# Designing a minibinder for the bleomycin resistance protein

A tryptophan, with its broad double ring, sits on a strand of the bleomycin resistance protein, in a site it shares with other aromatic and charged residues. This protein is the target of a 68-residue minibinder. Every structure and outcome here comes from a computer prediction, and no binding has been measured.

Target sequence: MVNAAVTFGQPSPILRIFDDEKAREFYCHFLGFRLVWEHRFEPGLPLYAEVERAGLRLHLSGHHGDACPGSTVFVRMTGIRAFQAELLARNYGFARPGIEALPWGLVMEIADPFGNRLRFCEETPEA

Starting binder: SALERVKARIVEIVNERNPGSDFRIVFAPLRGDILYAFLKDQKSGAHKLAFAEVEDGKIQALSWRTLQ

Here is the predicted structure of the unmutated complex.
């Protein structure tokens, strides 16, 4: 007998990073995420941070064993062409993202400097 | 305050589960219902991150892991 419903909220993926400055440049300056909070136990020790944009929350961890490098996060969104245009205009030297048209929608995959990938998808009813 | 009582309880539980340690919270941001408590063992220097789901001043769920 179930006494309470099980629900799940939006996940906050934890992505492995290896360089704090490159992480800030990629996630905050290039992708436009806002730094919500960060923590470092001592100068020189790994960073742990939460970044957010438009409801997407990510944790960035430099701690060994905390997150597996090379992770991919699939993100449903709207406004993907406007987002692509924004990224192309920023000219930070990161890869220039392209949009691929697939049967289920428009997909734009962006690799961070550490081997993680963000796979953005704007689903369409006709795709 | 209710938040300070939650923090104190987290510290108590973590130290109970790690005999001989003296973990204390050094930073603990709250985002929505989740308290992300960063702890440092005053004896060994070990670091932990605890995740506490807090509702009405009570811990609904608590887990943690060691940070390296």
């Amino acid at each position: 007998m179930v006494n309470a419903a099980v629900t799940f909220g939006q996940p906050s993926p934890i992505l492995r990073i290896f360089d704090d400055e490159k992480a800030r440049e990629f996630y905050c300056h290039f992708l436009g995420f806002r730094l919500v909070w960060e923590h470092r136990f001592e100068p020189g020790l790994p960073l742990y941070a939460e970044v957010e944009r438009a409801g997407l929350r990510l944790h960035l961890s430099g701690h060994h064993g905390d997150a597996c490098p090379g992770s991919t996060v699939f993100v449903r969104m709207t406004g993907i062409r406007a987002f692509q245009a924004e990224l192309l205009a920023r000219n930070y030297g990161f890869a220039r993202p392209g949009i691929e048209a697939l049967p289920w929608g428009l997909v734009m995959e962006i690799a961070d400097p550490f081997g993680n990938r963000l796979r953005f998808c704007e689903e369409t009813p006709e795709a | 305050s209710a938040l300070e009582r939650v923090k104190a309880r987290i510290v108590e539980i973590v130290n109970e589960r790690n005999p001989g340690s003296d973990f204390r919270i050094v930073f603990a941001p709250l985002r929505g219902d989740i308290l992300y408590a960063f702890l440092k063992d005053q004896k060994s220097g070990a670091h932990k991150l605890a995740f506490a789901e807090v509702e009405d001043g009570k811990i609904q769920a608590l887990s943690w892991r060691t940070l390296q």

The binder's strands place Val26, Phe27, Pro29, Tyr36, Phe38, His47 and Leu49 against a patch formed by target Trp37, His39, Phe41, Tyr48 and His59. Binder Arg31, Lys40 and Arg65 form salt bridges, while the tail residues Leu67 and Gln68 reach the target loop holding His63 and His64. Each variant is made from, and compared with, the current lead, initially this starting binder.

## F27R/H47Y/L49I

What happens when strand 1 trades a phenylalanine for arginine, and strand 3 takes tyrosine and isoleucine?

Result: Predicted binding is weaker. In the lead, Phe27 rests against target Trp37 and His39, His47 against target Phe41, and Leu49 against target Tyr48. The variant cannot be placed reliably, so its contacts are unknown. Putting a charge where a nonpolar ring sat is one possible cost.

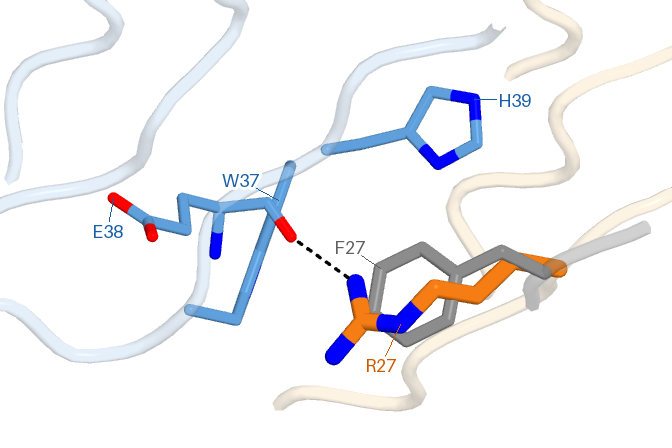
F27R beside target Trp37, Glu38 and His39, with the old side chain gray, the new one orange and target residues blue. Each close-up shows one of several predicted models, with close polar atoms joined by dashes; the description keeps to bonds found in a majority of the models.

## R31F/Y36W/H47R/Q68N

How does the binder fare with new rings at 31 and 36, arginine at 47 and a shorter final side chain?

Result: These replacements are predicted to weaken binding greatly. Arg31, on strand 1, pairs with target Glu50 and Glu52, which uncharged phenylalanine cannot do. Tyr36, on strand 2, lies against target Trp37 and His59, where tryptophan may be too bulky. No dependable arrangement emerges to test either idea.

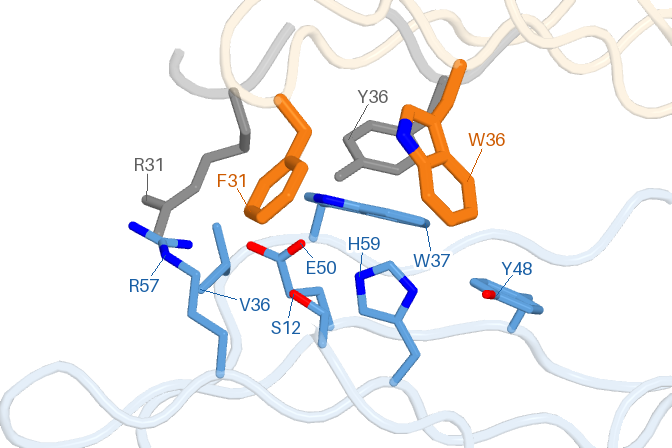
R31F/Y36W with nearby target residues, including Trp37, Glu50 and His59.

## R31I/Y36E/L39V/K40L

Suppose two positive side chains become hydrophobic, while strand 2 also takes glutamate and valine: what follows?

Result: Predicted binding is much weaker, and the binder's position becomes uncertain. Isoleucine cannot keep the salt bridges of Arg31, nor leucine the one from Lys40 to target Glu42. Lost charge pairing and the missing Tyr36 ring are plausible causes, whereas Leu39 only grazes target Phe41.

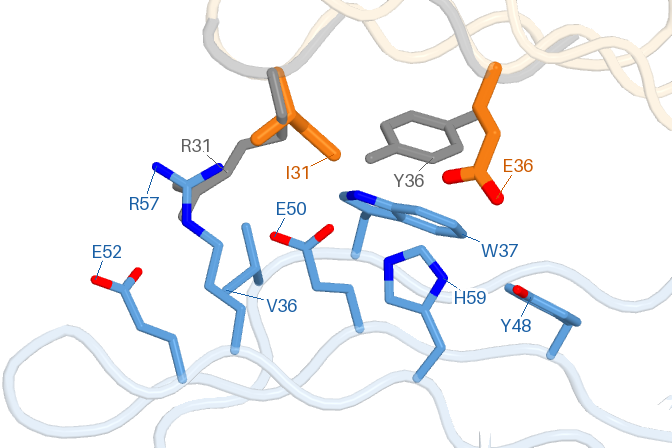
R31I/Y36E overlaid on the lead's pose, near target Trp37, Glu50, Glu52 and His59.

## V26M/L49H

What comes of a flexible methionine on strand 1 and a histidine on strand 3?

Result: The pair is predicted to be harmful. Val26 and Leu49 offer nonpolar surfaces to target Phe41 and Tyr48, respectively. A longer chain or a polar ring may suit these aromatic partners less well, though the new contacts remain unresolved.

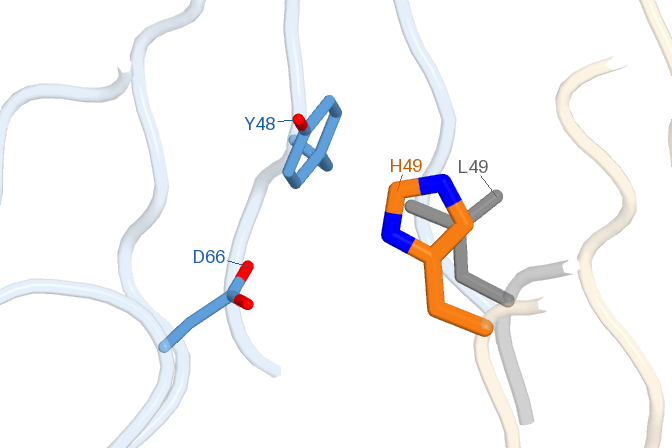
L49H beside target Tyr48 and Asp66.

## F27R/H47R/L49F/Q68N

Which way does the prediction move with arginines at 27 and 47, phenylalanine at 49 and asparagine at 68?

Result: The set is predicted to weaken binding sharply. It removes the rings that meet target Trp37, His39 and Phe41 from positions 27 and 47, and yields no trustworthy complex. Flexible, charged arginines may be poor substitutes, although the other replacements could share the blame.

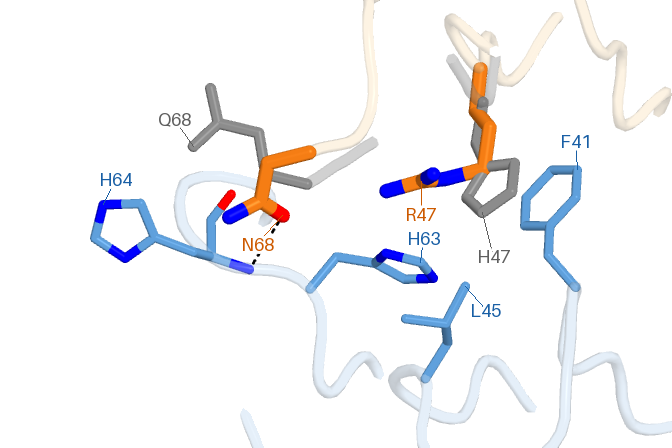
H47R/Q68N with target Phe41, Leu45, His63 and His64.

## V26L/Y36Q/Q68Y

What if Val26 grows to leucine, and positions 36 and 68 exchange their tyrosine and glutamine?

Result: Predicted binding is far weaker, with no settled placement. Glutamine lacks the ring that Tyr36 presents to target Trp37 and His59. Extra bulk might also disturb the contact of position 26 with target Phe41, or the tail's backbone hydrogen bonds to target His63 and His64.

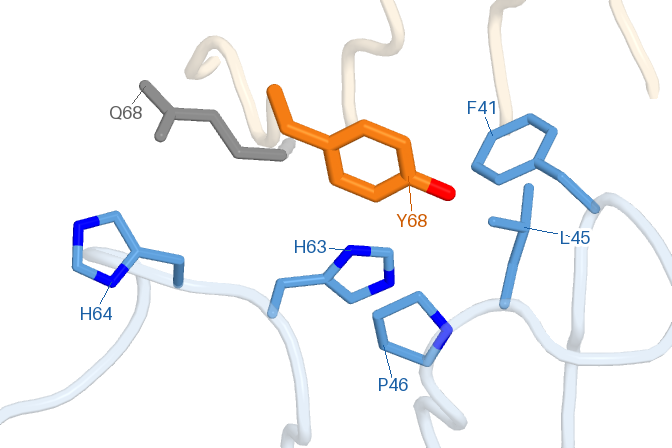
Q68Y superimposed on the lead's pose, near target Phe41, His63 and His64.

## G32D/Q60K

What is the effect of aspartate in place of a loop glycine, together with lysine on strand 4?

Result: The pair is predicted to strengthen binding, and this variant becomes the current lead. Gly32 has no lasting target contact, but Asp32 forms a salt bridge with target Arg57, against which binder Arg31 now also rests. The acid may ease repulsion between those arginines. Position 60 stays off the interface, so Asp32 is the likelier contributor, though it is not tested alone.

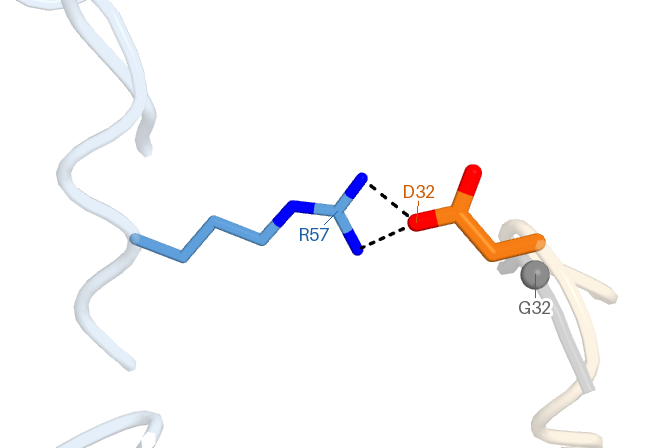
G32D beside target Arg57.

## R24K/P29V/K48M/A61S

How do four strand replacements, one of them removing a proline, affect the design?

Result: Predicted binding is stronger, and all four are carried forward. Val29 meets target Trp37 as proline did, Met48 brushes target Phe41 as lysine did, and positions 24 and 61 make no steady contact. Binder Arg31 shifts its packing from target Arg57 to target Trp37. Valine generally suits strands better than proline and might permit that adjustment, but its share is unknown.

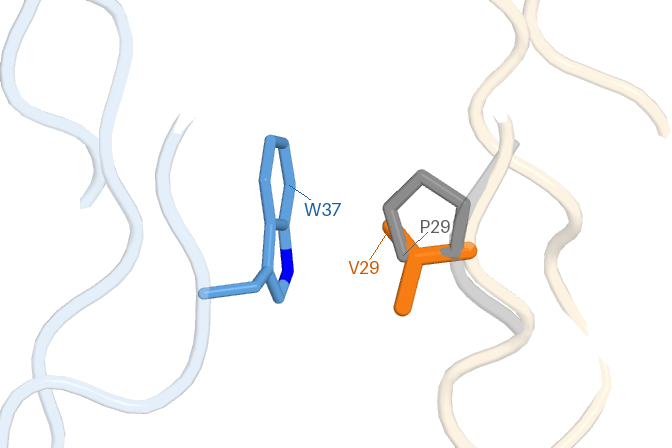
P29V beside target Trp37.

## F27K/R31K/H47R

What do lysines at 27 and 31, joined by arginine at 47, do to the prediction?

Result: They are predicted to be very harmful, leaving the binding geometry in doubt. Lysine keeps the charge of Arg31 but lacks its flat, forked tip, which may help it lie against target Trp37 while pairing with target Glu50 and Glu52. Losing the binder's Phe27 and His47 rings could matter as much.

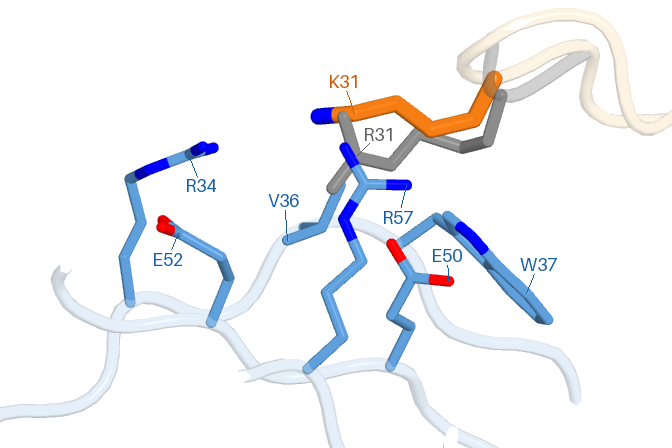
R31K among target Arg34, Val36, Trp37, Glu50, Glu52 and Arg57.

## H47L/Q68N

How does leucine on strand 3 fare alongside a shorter amide at the tail?

Result: This variant is predicted to weaken binding. Leu47 touches target Phe41 just as histidine does. Asn68 keeps the backbone hydrogen bond to target His63 and the packing against target His64, and adds hydrogen bonds to the latter's backbone. These contacts do not explain the decline.

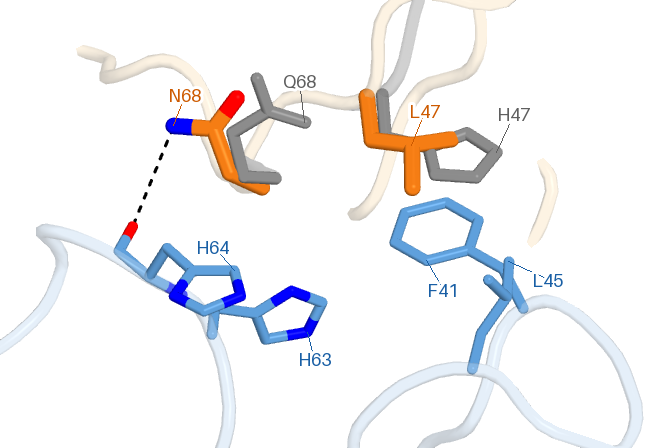
H47L/Q68N with target Phe41, Leu45, His63 and His64.

## S1N/F51E/E55K

What follows from asparagine at the binder's first position and two changes of charge on strand 3?

Result: The combination is predicted to be helpful and becomes the current lead. None of these positions holds a steady target contact, before or after. Elsewhere, binder Arg65 gains a hydrogen bond to target Tyr48, while binder Phe27 loses contact with target Trp37. The benefit may be indirect, and its source is unclear.

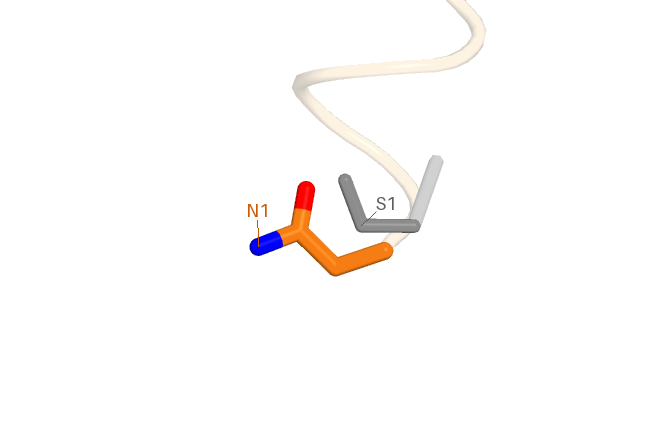
S1N, with no target residue near enough to be drawn.

## R31E/H47L

What happens when the charge at 31 is reversed and position 47 becomes leucine?

Result: Predicted binding is much weaker, and no reliable complex is found. Glutamate would face target Glu50 and Glu52, probably turning the attraction of Arg31 into repulsion. H47L, which alters a partner of target Phe41, may contribute too.

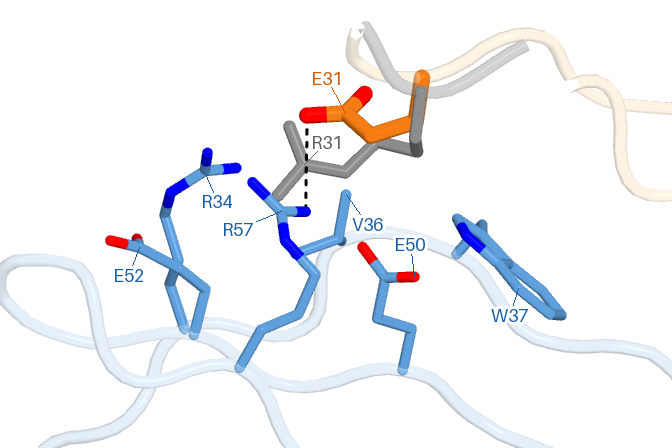
R31E among target Arg34, Val36, Trp37, Glu50, Glu52 and Arg57.

## V26Y/F27T

What if strand 1 carries its aromatic ring one position earlier?

Result: The change is predicted to weaken binding greatly. Tyr26 still meets target Phe41 and Thr27 still meets target His39, but binder Arg31 no longer rests on target Trp37. Keeping the same partners need not preserve the fit: threonine may cover too little surface, or tyrosine may crowd its place.

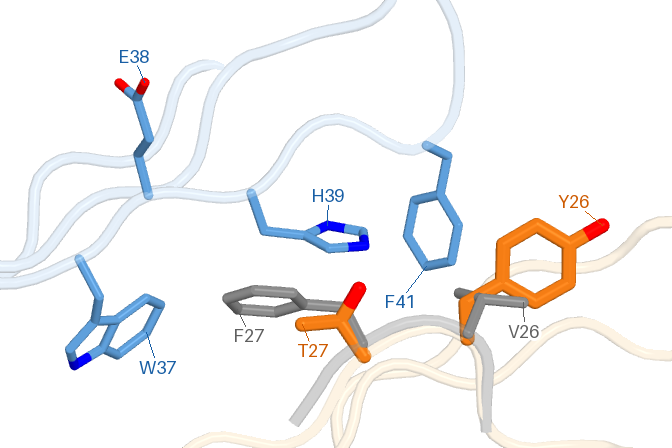
V26Y/F27T beside target Trp37, Glu38, His39 and Phe41.

## D32E/R65V/L67G

How does the design respond to a longer loop acid and smaller residues near the binder's end?

Result: These replacements are predicted to be very harmful. Valine cannot reproduce the salt bridge from Arg65 to target Asp66 or its hydrogen bond to target Tyr48. Glycine removes the side chain that Leu67 lays against target His63. Either loss could matter, and the placement is too uncertain to say whether Glu32 still reaches target Arg57.

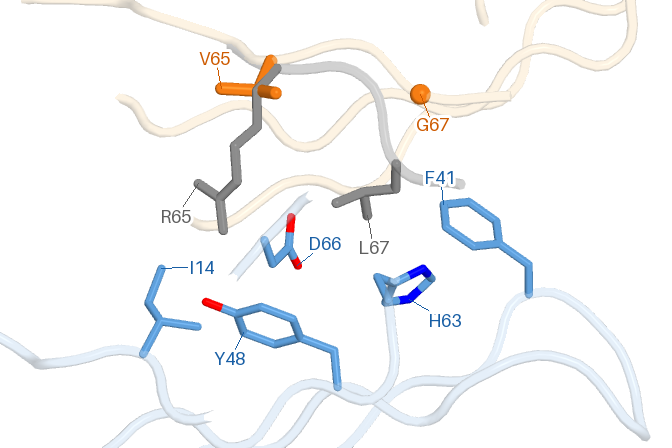
R65V/L67G with nearby target residues, including Tyr48, His63 and Asp66.

## V26L/F38K/L67V/Q68L

What does lysine on strand 2 bring, combined with aliphatic replacements at 26, 67 and 68?

Result: Predicted binding is far weaker, with no clear docking arrangement. Phe38 nestles among target Trp37, His39, Phe41 and Tyr48, where burying a charge is probably costly. The other replacements alter residues touching target Phe41, His63 and His64, so lysine cannot be singled out.

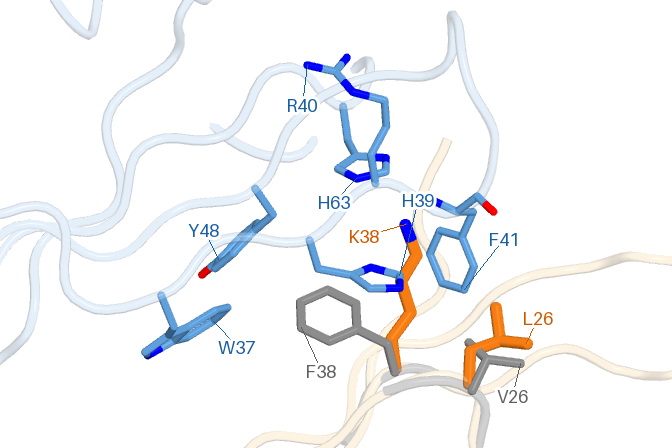
V26L/F38K overlaid on the lead's pose, near target Trp37, His39, Phe41 and Tyr48.

## F27S/Y36E/H47Y

What results when serine and glutamate replace two rings, and His47 becomes tyrosine?

Result: The set is predicted to weaken binding severely. It removes the rings that meet target His39 from position 27 and target Trp37 and His59 from position 36. A larger ring at 47, beside target Phe41 in the lead, apparently cannot compensate, although the new contacts are undetermined.

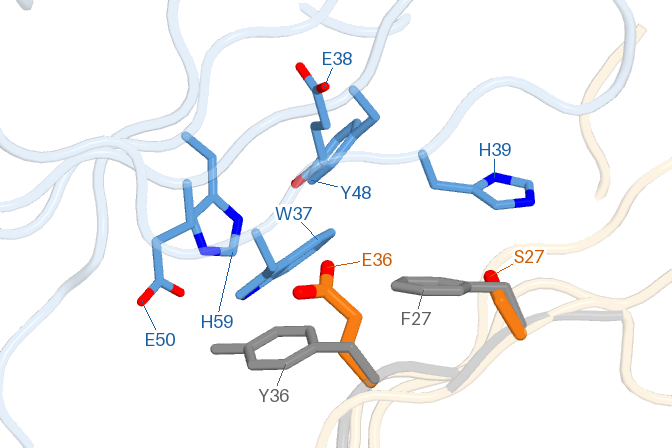
F27S/Y36E superimposed on the lead's pose, near target Trp37, His39, Glu50 and His59.

## R31E/F38K

How does an acid at 31 combine with a base at 38?

Result: Predicted binding is much weaker, and the binder has no well-defined position. Arg31's pairing with target Glu50 and Glu52 and Phe38's fit among the target's rings both rely on chemistry these replacements remove. Either loss could plausibly account for the outcome.

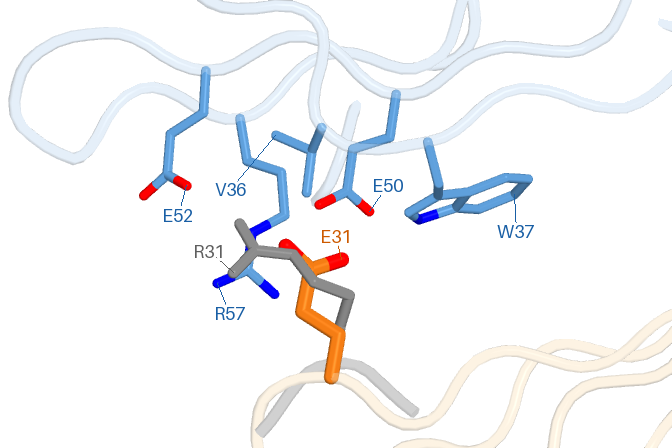
R31E overlaid on the lead's pose, near target Val36, Trp37, Glu50, Glu52 and Arg57.

## What the target wants from a binder

The best design combines G32D/Q60K, R24K/P29V/K48M/A61S and S1N/F51E/E55K. Its interface is modelled with confidence, and its predicted binding is far stronger than that of the starting binder.

Final binder: NALERVKARIVEIVNERNPGSDFKIVFAVLRDDILYAFLKDQKSGAHMLAEAEVKDGKIKSLSWRTLQ

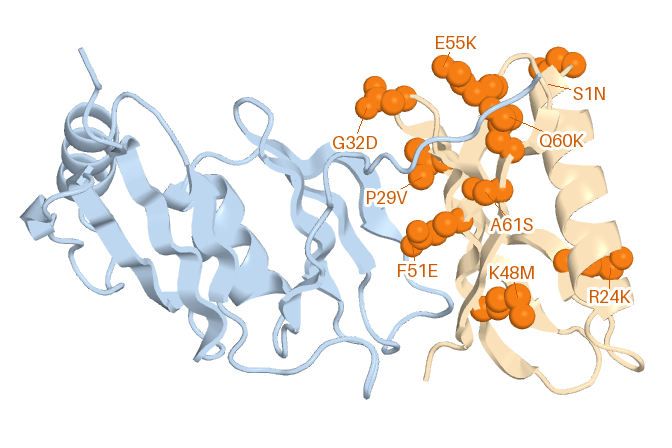
The final complex, with the target pale blue, the binder pale orange and side chains that differ from the start as orange spheres.

The predictions favor aromatic and nonpolar side chains against the target's rings. Binder Phe38 sits at the center, with Tyr36 against target Trp37 and His59, Phe27 against target His39, and His47 against target Phe41. Aliphatic Val26, Val29 and Leu49 cover target Phe41, Trp37 and Tyr48, respectively.

Around this core, they favor complementary charges: Arg31 for target Glu50 and Glu52, Asp32 for target Arg57, Lys40 for target Glu42, and Arg65 for target Asp66. The tail keeps Leu67 and Gln68 against target His63 and His64.

Because the replacements come in groups, each position's preference is an inference. Taken together, the predictions argue against putting charged or small polar residues in place of the core rings, removing or reversing paired charges, and trimming the tail's side chains. They favor preserving those features while adjusting the interface's edge and positions outside it.